Researcher: A methionine, the second of an adjacent pair in a loop, stands out at this site on PTS sugar transporter subunit IIA from Bacillota.

The target sequence is: MFGFLKKITESKIYAPVKGVCLPLSEVNDRVFSSKMMGEGVAFRFDGDEIFAPCSGEVIMIASTKHALGIRAENGTEVLLHIGLETVNLQGQGFEVLVQAHDKVKAHQPIVRINRKLMDDQKIDLILPMVITNTSDYEIKKYGEAQAVTCDSVVMETLKR

The starting minibinder, 87 residues long, is: NEEEEENRKIRKLYLFLQKYFMKHEDEFDEKIKKAFREIYLAIYLGEYSFEELADITKEKLEKLIEVEPKKGKIIKKVVMEEIEKIR

The two are predicted to dock like this:
């Protein structure tokens, strides 16, 4: 019975891409697979656009544009990390469509990537998506090892 | 140049924190992970010089000591010694 839950205590976190959802253990980077950056999932994808996984506020854009943070309405802090070792591109190949402190809606495009540049540089384009304030939320995960679209819920967070 | 030297120092800090965390992964709980995560996020933001990141690192590790006194003191000693070597 959910009638006693406070408003904005739960968030649905959608896949930010059309692709395949993977467990973090399949990320070839121990920073993510060890959950140092938080609990979450990862994605393989073929497209050029990355979409907001939740409605909320942009709280961080890495100076090298390879990572973005969004705070969902229930306070969940979602980090999208685009590819592995992509800090080394120094912003090349990333077109960020939002600014820090912008309000965003779920499914809104937030980054375009230059996939040809990434392929030429032999970038591993796996996309970890992690909750950076993990201990403050109960997290349910969905869709690992399955195909997803941007309408797929891959995590739900409940503020503790 | 000066910008290249700053970036080199910041990269050394980034790689050291990664290596140190991985070496002790089995020993580190969520409180310790949170401290490292906050330092990493400050690095990602790209708004800080190396010395500012050193100050932020010190602050985060001092807060860690408040909730993990024994491990936090060891971690702070090791990390701050490495920061000094990087200087």
């Amino acid at each position: 019975m959910f009638g006693f839950l406070k408003k904005i205590t739960e968030s649905k976190i959608y896949a930010p891409v059309k692709g395949v959802c993977l467990p973090l253990s399949e990320v070839n980077d121990r920073v993510f697979s060890s959950k140092m950056m938080g609990e979450g999932v990862a994605f393989r994808f073929d497209g050029d656009e990355i979409f907001a996984p939740c409605s909320g506020e942009v709280i961080m854009i890495a100076s090298t544009k390879h990572a973005l943070g969004i705070r969902a309405e229930n306070g969940t802090e979602v980090l999208l990390h685009i590819g592995l070792e992509t800090v080394n591109l120094q912003g090349q190949g990333f077109e960020v469509l939002v600014q820090a402190h912008d309000k965003v809606k779920a499914h809104q495009p937030i980054v375009r990537i230059n996939r040809k540049l990434m392929d030429d540089q032999k970038i591993d384009l796996i996309l970890p998506m992690v909750i950076t304030n993990t201990s403050d939320y109960e997290i349910k995960k969905y869709g690992e090892a399955q195909a997803v679209t941007c309408d797929s819920v891959v995590m739900e967070t409940l503020k503790r | 140049n000066e910008e290249e030297e700053e970036n080199r120092k910041i990269r050394k800090l980034y790689l050291f924190l990664q290596k140190y965390f991985m070496k002790h992964e089995d020993e580190f709980d969520e409180k310790i992970k949170k401290a490292f995560r906050e330092i990493y996020l400050a690095i990602y933001l790209g708004e800080y010089s190396f010395e500012e990141l050193a100050d932020i690192t010190k602050e985060k590790l001092e807060k860690l000591i408040e909730v993990e006194p024994k491990k936090g003191k060891i971690i702070k000693k090791v990390v701050m010694e490495e920061i000094e070597k990087i200087r």

How does the binder meet that methionine?

Modeller: It is target M37, and binder R37, Y40 and L41 on helix 2 lie against it. Helix 1 reaches target R30, V31 and M36. Every structure and binding effect here comes from computation, with nothing measured. Each round is compared with the template, the best design so far.

Researcher: What does the first round, M22R/R37Y, do?

Modeller: Predicted affinity is far lower, and no reliable binding arrangement emerges. Binder M22 on helix 1 had rested against target R30 and V31, while R37 hydrogen-bonded to the backbone of target M36, M37 and T132. Arginine at 22 may repel R30, and tyrosine cannot match the several hydrogen-bond donors of R37. Either could be responsible.

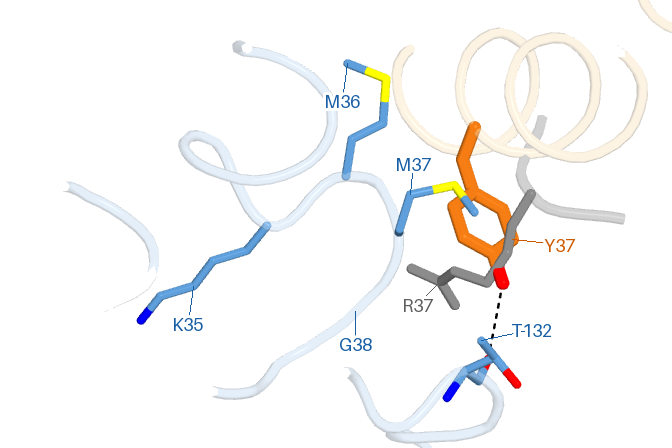
R37Y, with the old side chain gray, the new one orange, and target residues including M36, M37 and T132 blue. Only one of the repeated predictions is pictured each time, with dashes for its possible hydrogen bonds; some don't hold up in repeat predictions, and the text doesn't count them.

Researcher: And E25A/R37Y?

Modeller: Computed binding goes down sharply, again without a dependable pose. Alanine removes the salt bridge from binder E25, on helix 1, to target R30. R37Y is common to both rounds and so the likelier cause, though it never appears alone.

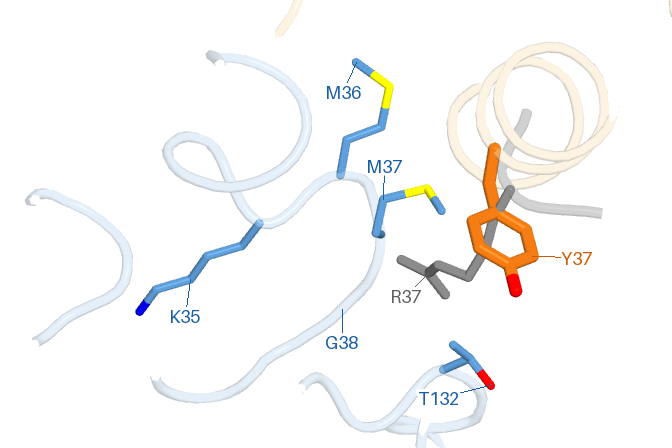
R37Y beside target M36, M37 and T132.

Researcher: What about E30M/F36I?

Modeller: This pair on helix 2 is predicted to weaken binding. Binder E30 had grazed target T134, and methionine finds no lasting partner there. Binder I36 sits more closely against target M36 than F36 did. Binder L45 and G46 gain hydrogen bonds to target S63, but K33 and R37 lose theirs to the backbone of target S34 and M37, respectively, which may outweigh the gains.

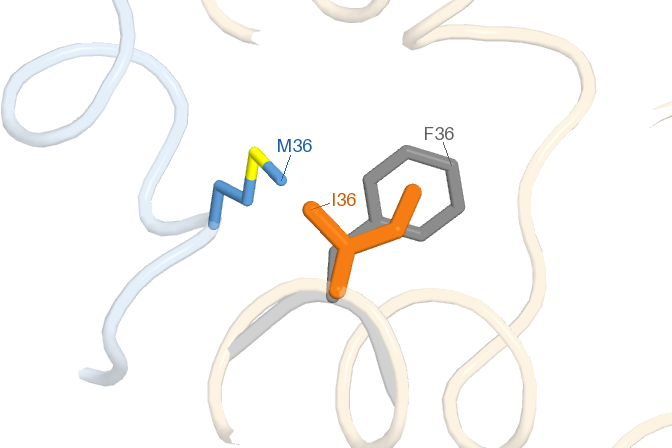
F36I next to target M36.

Researcher: How does Y44F fare?

Modeller: Predicted affinity increases, and this becomes the template. On helix 2, binder Y44 lay against target H66 and H81, with a backbone hydrogen bond to S63. F44 keeps H81 and settles among target F32, M37 and L79. Shedding the hydroxyl probably suits that largely nonpolar pocket. Helix 1 also changes partners: binder R11 pairs with target E85 and Y14 engages D29 and V31, while the E25 salt bridge disappears.

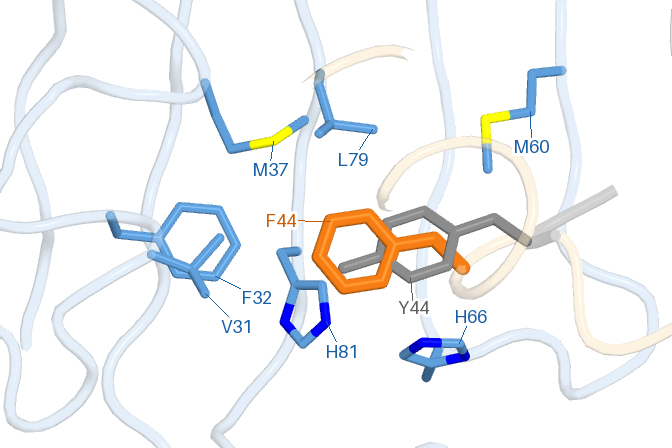
Y44F among target F32, M37, H66, L79 and H81.

Researcher: What happens with E3Q/F44I?

Modeller: Predicted affinity is lower. Binder E3, early in helix 1, hydrogen-bonded to target Q90, which glutamine only brushes. I44 retains target M37 and H81 but loses F32 and L79. The shorter, branched side chain may underfill the pocket, although both substitutions cost contacts.

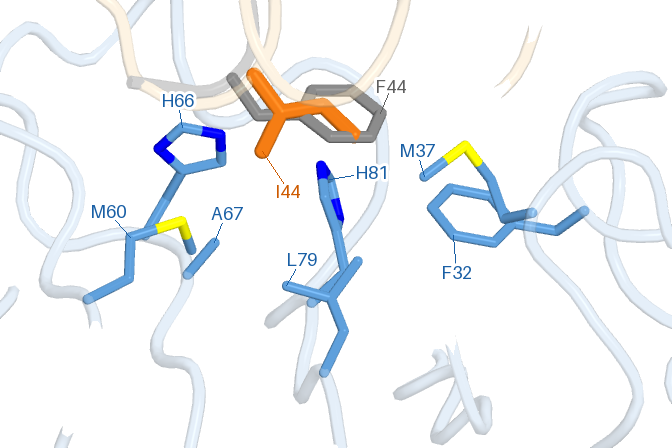
F44I with target F32, M37, L79 and H81.

Researcher: And F36Y/F44L?

Modeller: Computed binding goes down. Binder position 36 touches target M36 with either ring, but L44 leaves the phenylalanine's partners for target M60, A62 and A67. The contacts of binder R11 with target E85, and of Y14 with D29 and V31, also vanish. This suggests that being nonpolar is not enough at 44, though the substitutions are not separated.

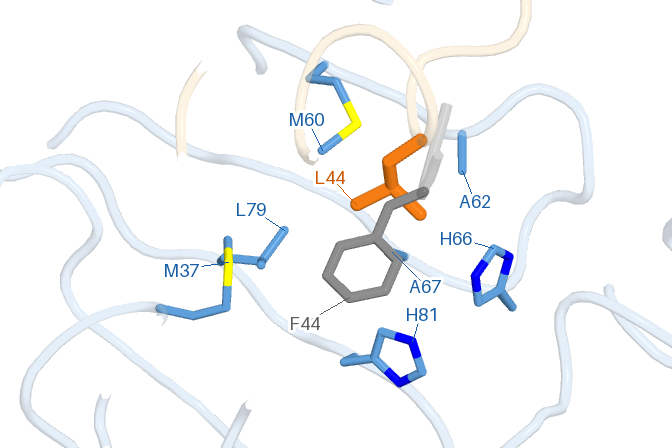
F44L near target M37, M60, A62 and A67.

Researcher: Where does K33E/F44M lead?

Modeller: It is predicted to weaken binding greatly. Binder M44 keeps target F32, M37 and H81 but loses L79. On helix 2, K33 had only skimmed target M36, and glutamate makes no stable contact. Binder Q18 also loses its hydrogen bond to target D29. A flexible chain replacing a ring could contribute, as could the charge reversal, but the contacts hardly explain so large a drop.

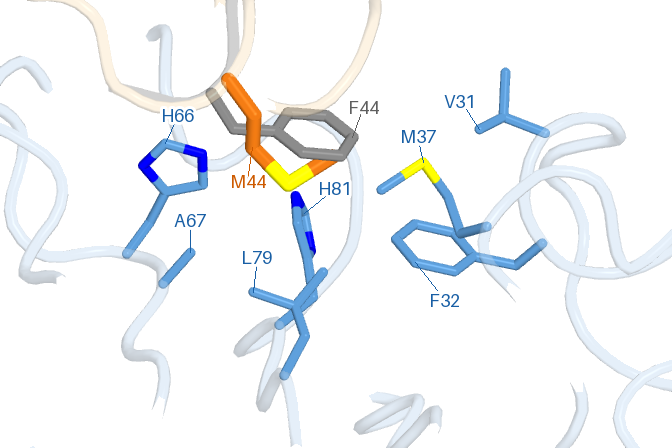
F44M with target F32, M37, L79 and H81.

Researcher: What about Y40F?

Modeller: Predicted affinity is about the same, so the template keeps tyrosine. Both rings at this helix 2 position cover target V31, M36 and M37. The hydroxyl appears dispensable.

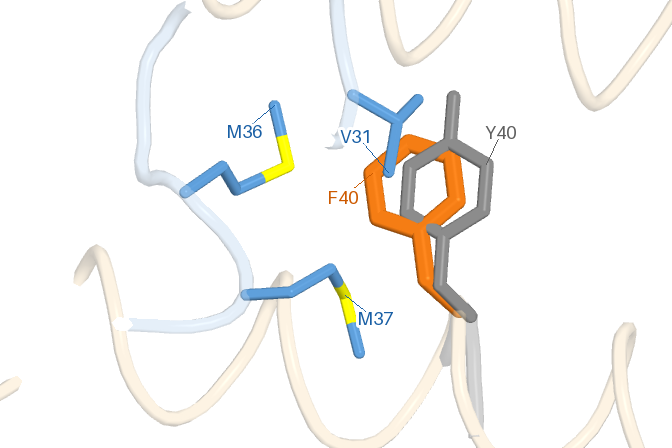
Y40F against target V31, M36 and M37.

Researcher: How does M22W/F44Y turn out?

Modeller: Predicted affinity decreases steeply, and the complex has no trustworthy pose. Binder M22 had leaned on target R30, and F44 had occupied the pocket beside target F32. Restoring tyrosine undoes an earlier gain, yet the starting design docks with it. Bulky tryptophan crowding position 22 may therefore add to the loss.

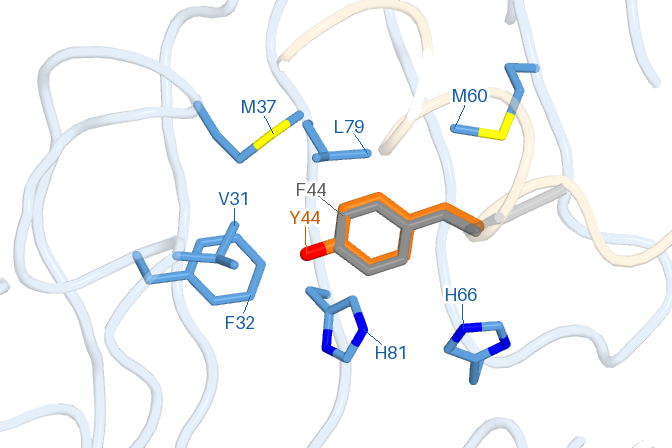
F44Y near target F32, M37, L79 and H81.

Researcher: And Y14E/E47H?

Modeller: Together they are predicted to weaken binding. Binder Y14 on helix 1 hydrogen-bonded to target D29 and lay over V31. Glutamate holds neither, plausibly because it lacks the ring and repels the aspartate. The links from binder R11 to target E85 and Q18 to D29 go too. H47, in the loop after helix 2, moves closer to target S63 than E47 did, apparently without compensating.

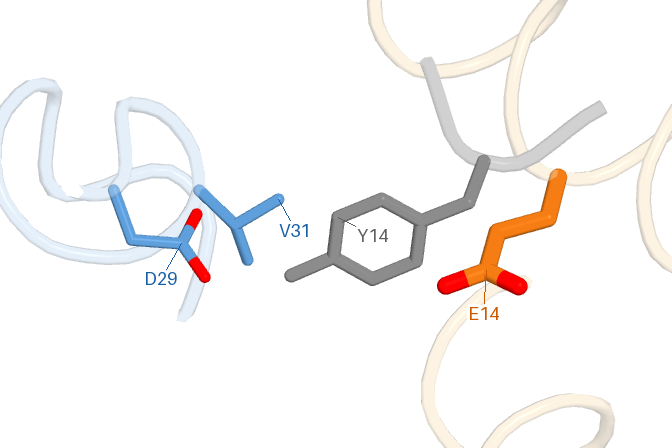
Y14E beside target D29 and V31.

Researcher: What does E25Q/E47K do?

Modeller: Computed binding goes up, and both substitutions enter the template. Before and after, binder position 25 merely grazes target S34, and 47 grazes S63, so contacts do not explain the gain. A more positive binder might suit a site bearing target D29 and E85, but that is conjecture, and neither substitution can take the credit alone.

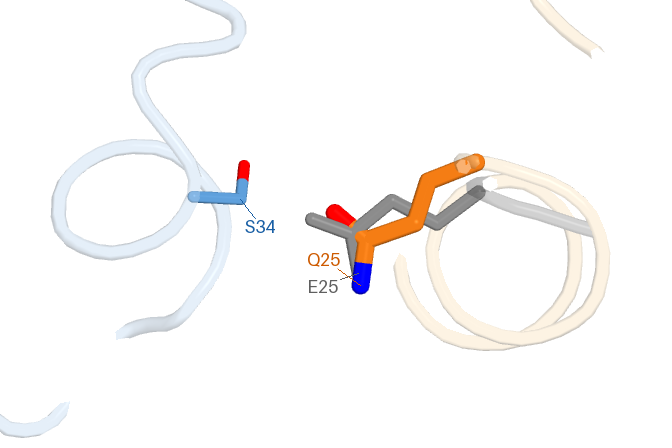
E25Q near target S34.

Researcher: What comes of Y40L?

Modeller: Predicted affinity is essentially unchanged, and the template stays. Leucine reaches target V31, M36 and M37 just as tyrosine does, so an aromatic ring seems unnecessary. Binder R37 trades its hydrogen bond to the target M36 backbone for packing against that residue.

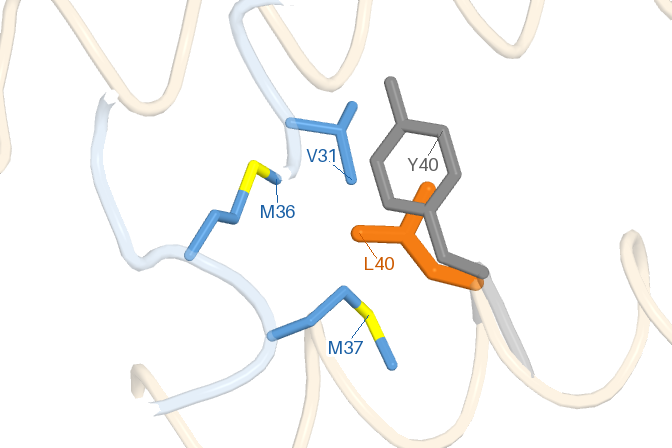
Y40L against target V31, M36 and M37.

Researcher: And Y40H?

Modeller: Predicted affinity is much lower. Histidine still touches target V31 and M36 but loses M37. Since tyrosine, phenylalanine and leucine all serve here, the likely problem is a small polar ring on a greasy patch.

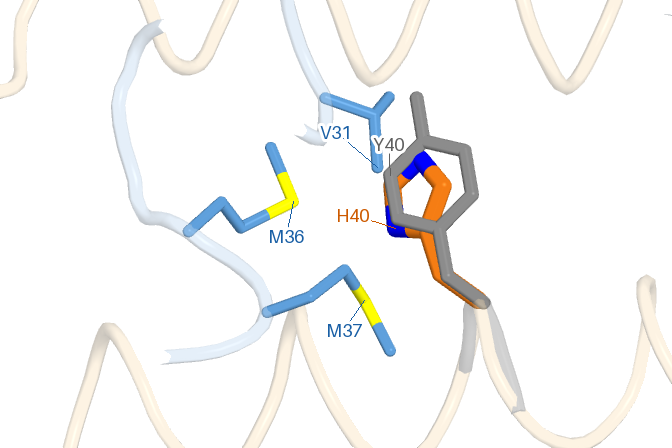
Y40H with target V31, M36 and M37.

Researcher: What about Y40I/G46Y?

Modeller: Computed binding goes down a long way. Binder I40 keeps target M36 and M37 but misses V31. In the binder loop, G46 had a backbone hydrogen bond to target S63, whereas Y46 lies against T64 and V87. Binder R37 also loses its hydrogen bond to target M36 and its packing on T132. Isoleucine's shape may fit poorly, or the loop may need glycine's flexibility.

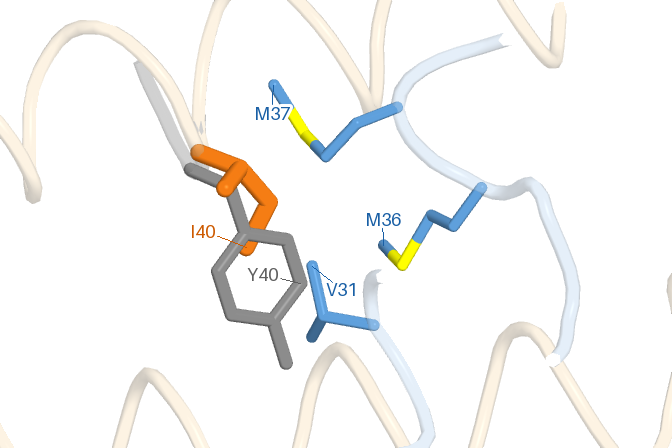
Y40I near target V31, M36 and M37.

Researcher: How does N7R/M22V fare?

Modeller: Predicted affinity is higher, making this the template. Both positions are on helix 1. Binder N7 brushed target Q90, and arginine lightly touches N88 as well. V22 keeps methionine's contact with target R30 but gives up S34, which binder F21 picks up. A compact side chain may let the helix settle, though these modest shifts do not show which substitution helps.

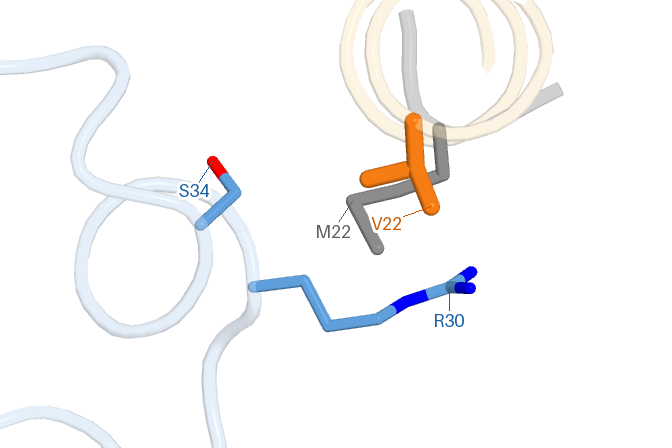
M22V beside target R30 and S34.

Researcher: And L17H?

Modeller: Predicted affinity decreases, so leucine stays. Either residue at this helix 1 position scarcely reaches target M36, leaving no explanation at the interface. Histidine might disturb the binder's own packing.

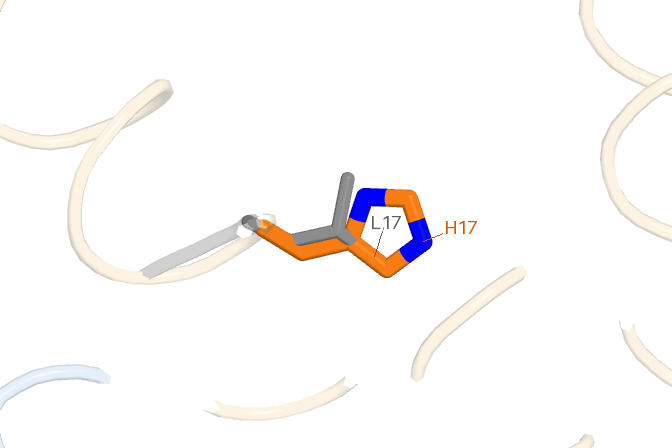
L17H, with no target residue close enough to be drawn.

Researcher: Which design is best overall?

Modeller: The one carrying N7R/M22V/E25Q/Y44F/E47K. Its predicted affinity is far higher than that of the starting design, and its interface is modelled with confidence.

Its sequence is: NEEEEERRKIRKLYLFLQKYFVKHQDEFDEKIKKAFREIYLAIFLGKYSFEELADITKEKLEKLIEVEPKKGKIIKKVVMEEIEKIR

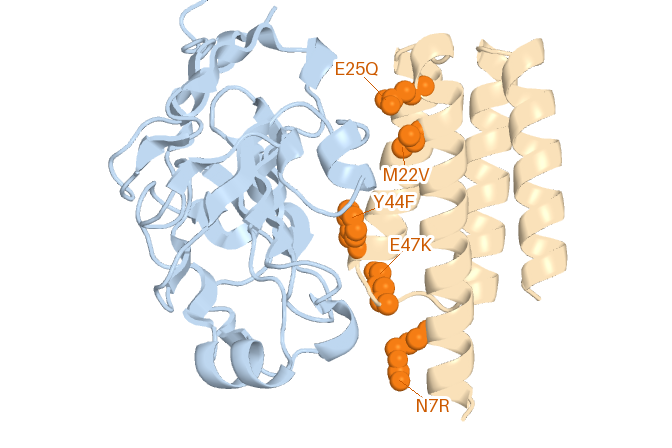
The final complex, with the target pale blue, the binder pale orange and side chains that differ from the start as orange spheres.

Researcher: What does this target want from a binder?

Modeller: The predictions favor nonpolar cover around target M37. That means phenylalanine at binder 44, against target F32, M37, L79 and H81, and tyrosine, phenylalanine or leucine at 40, spanning target V31, M36 and M37. Binder F21, F36 and L41 complete the cover on the methionines.

Around that core, they favor keeping binder R37 for the backbone of target M36, M37 and T132, Y14 and Q18 for target D29, and R11 for target E85. The backbone of binder L45 and G46 holds target S63. Compact valine at 22, arginine at 7, glutamine at 25 and lysine at 47 are favored as members of pairs.

The clearest things to avoid are histidine at 40 or 17 and tyrosine in place of F44. On the weaker evidence of paired substitutions, the predictions also disfavor aliphatic side chains at 44, arginine or tryptophan at 22, glutamate at 14, and tyrosine at 37 or 46.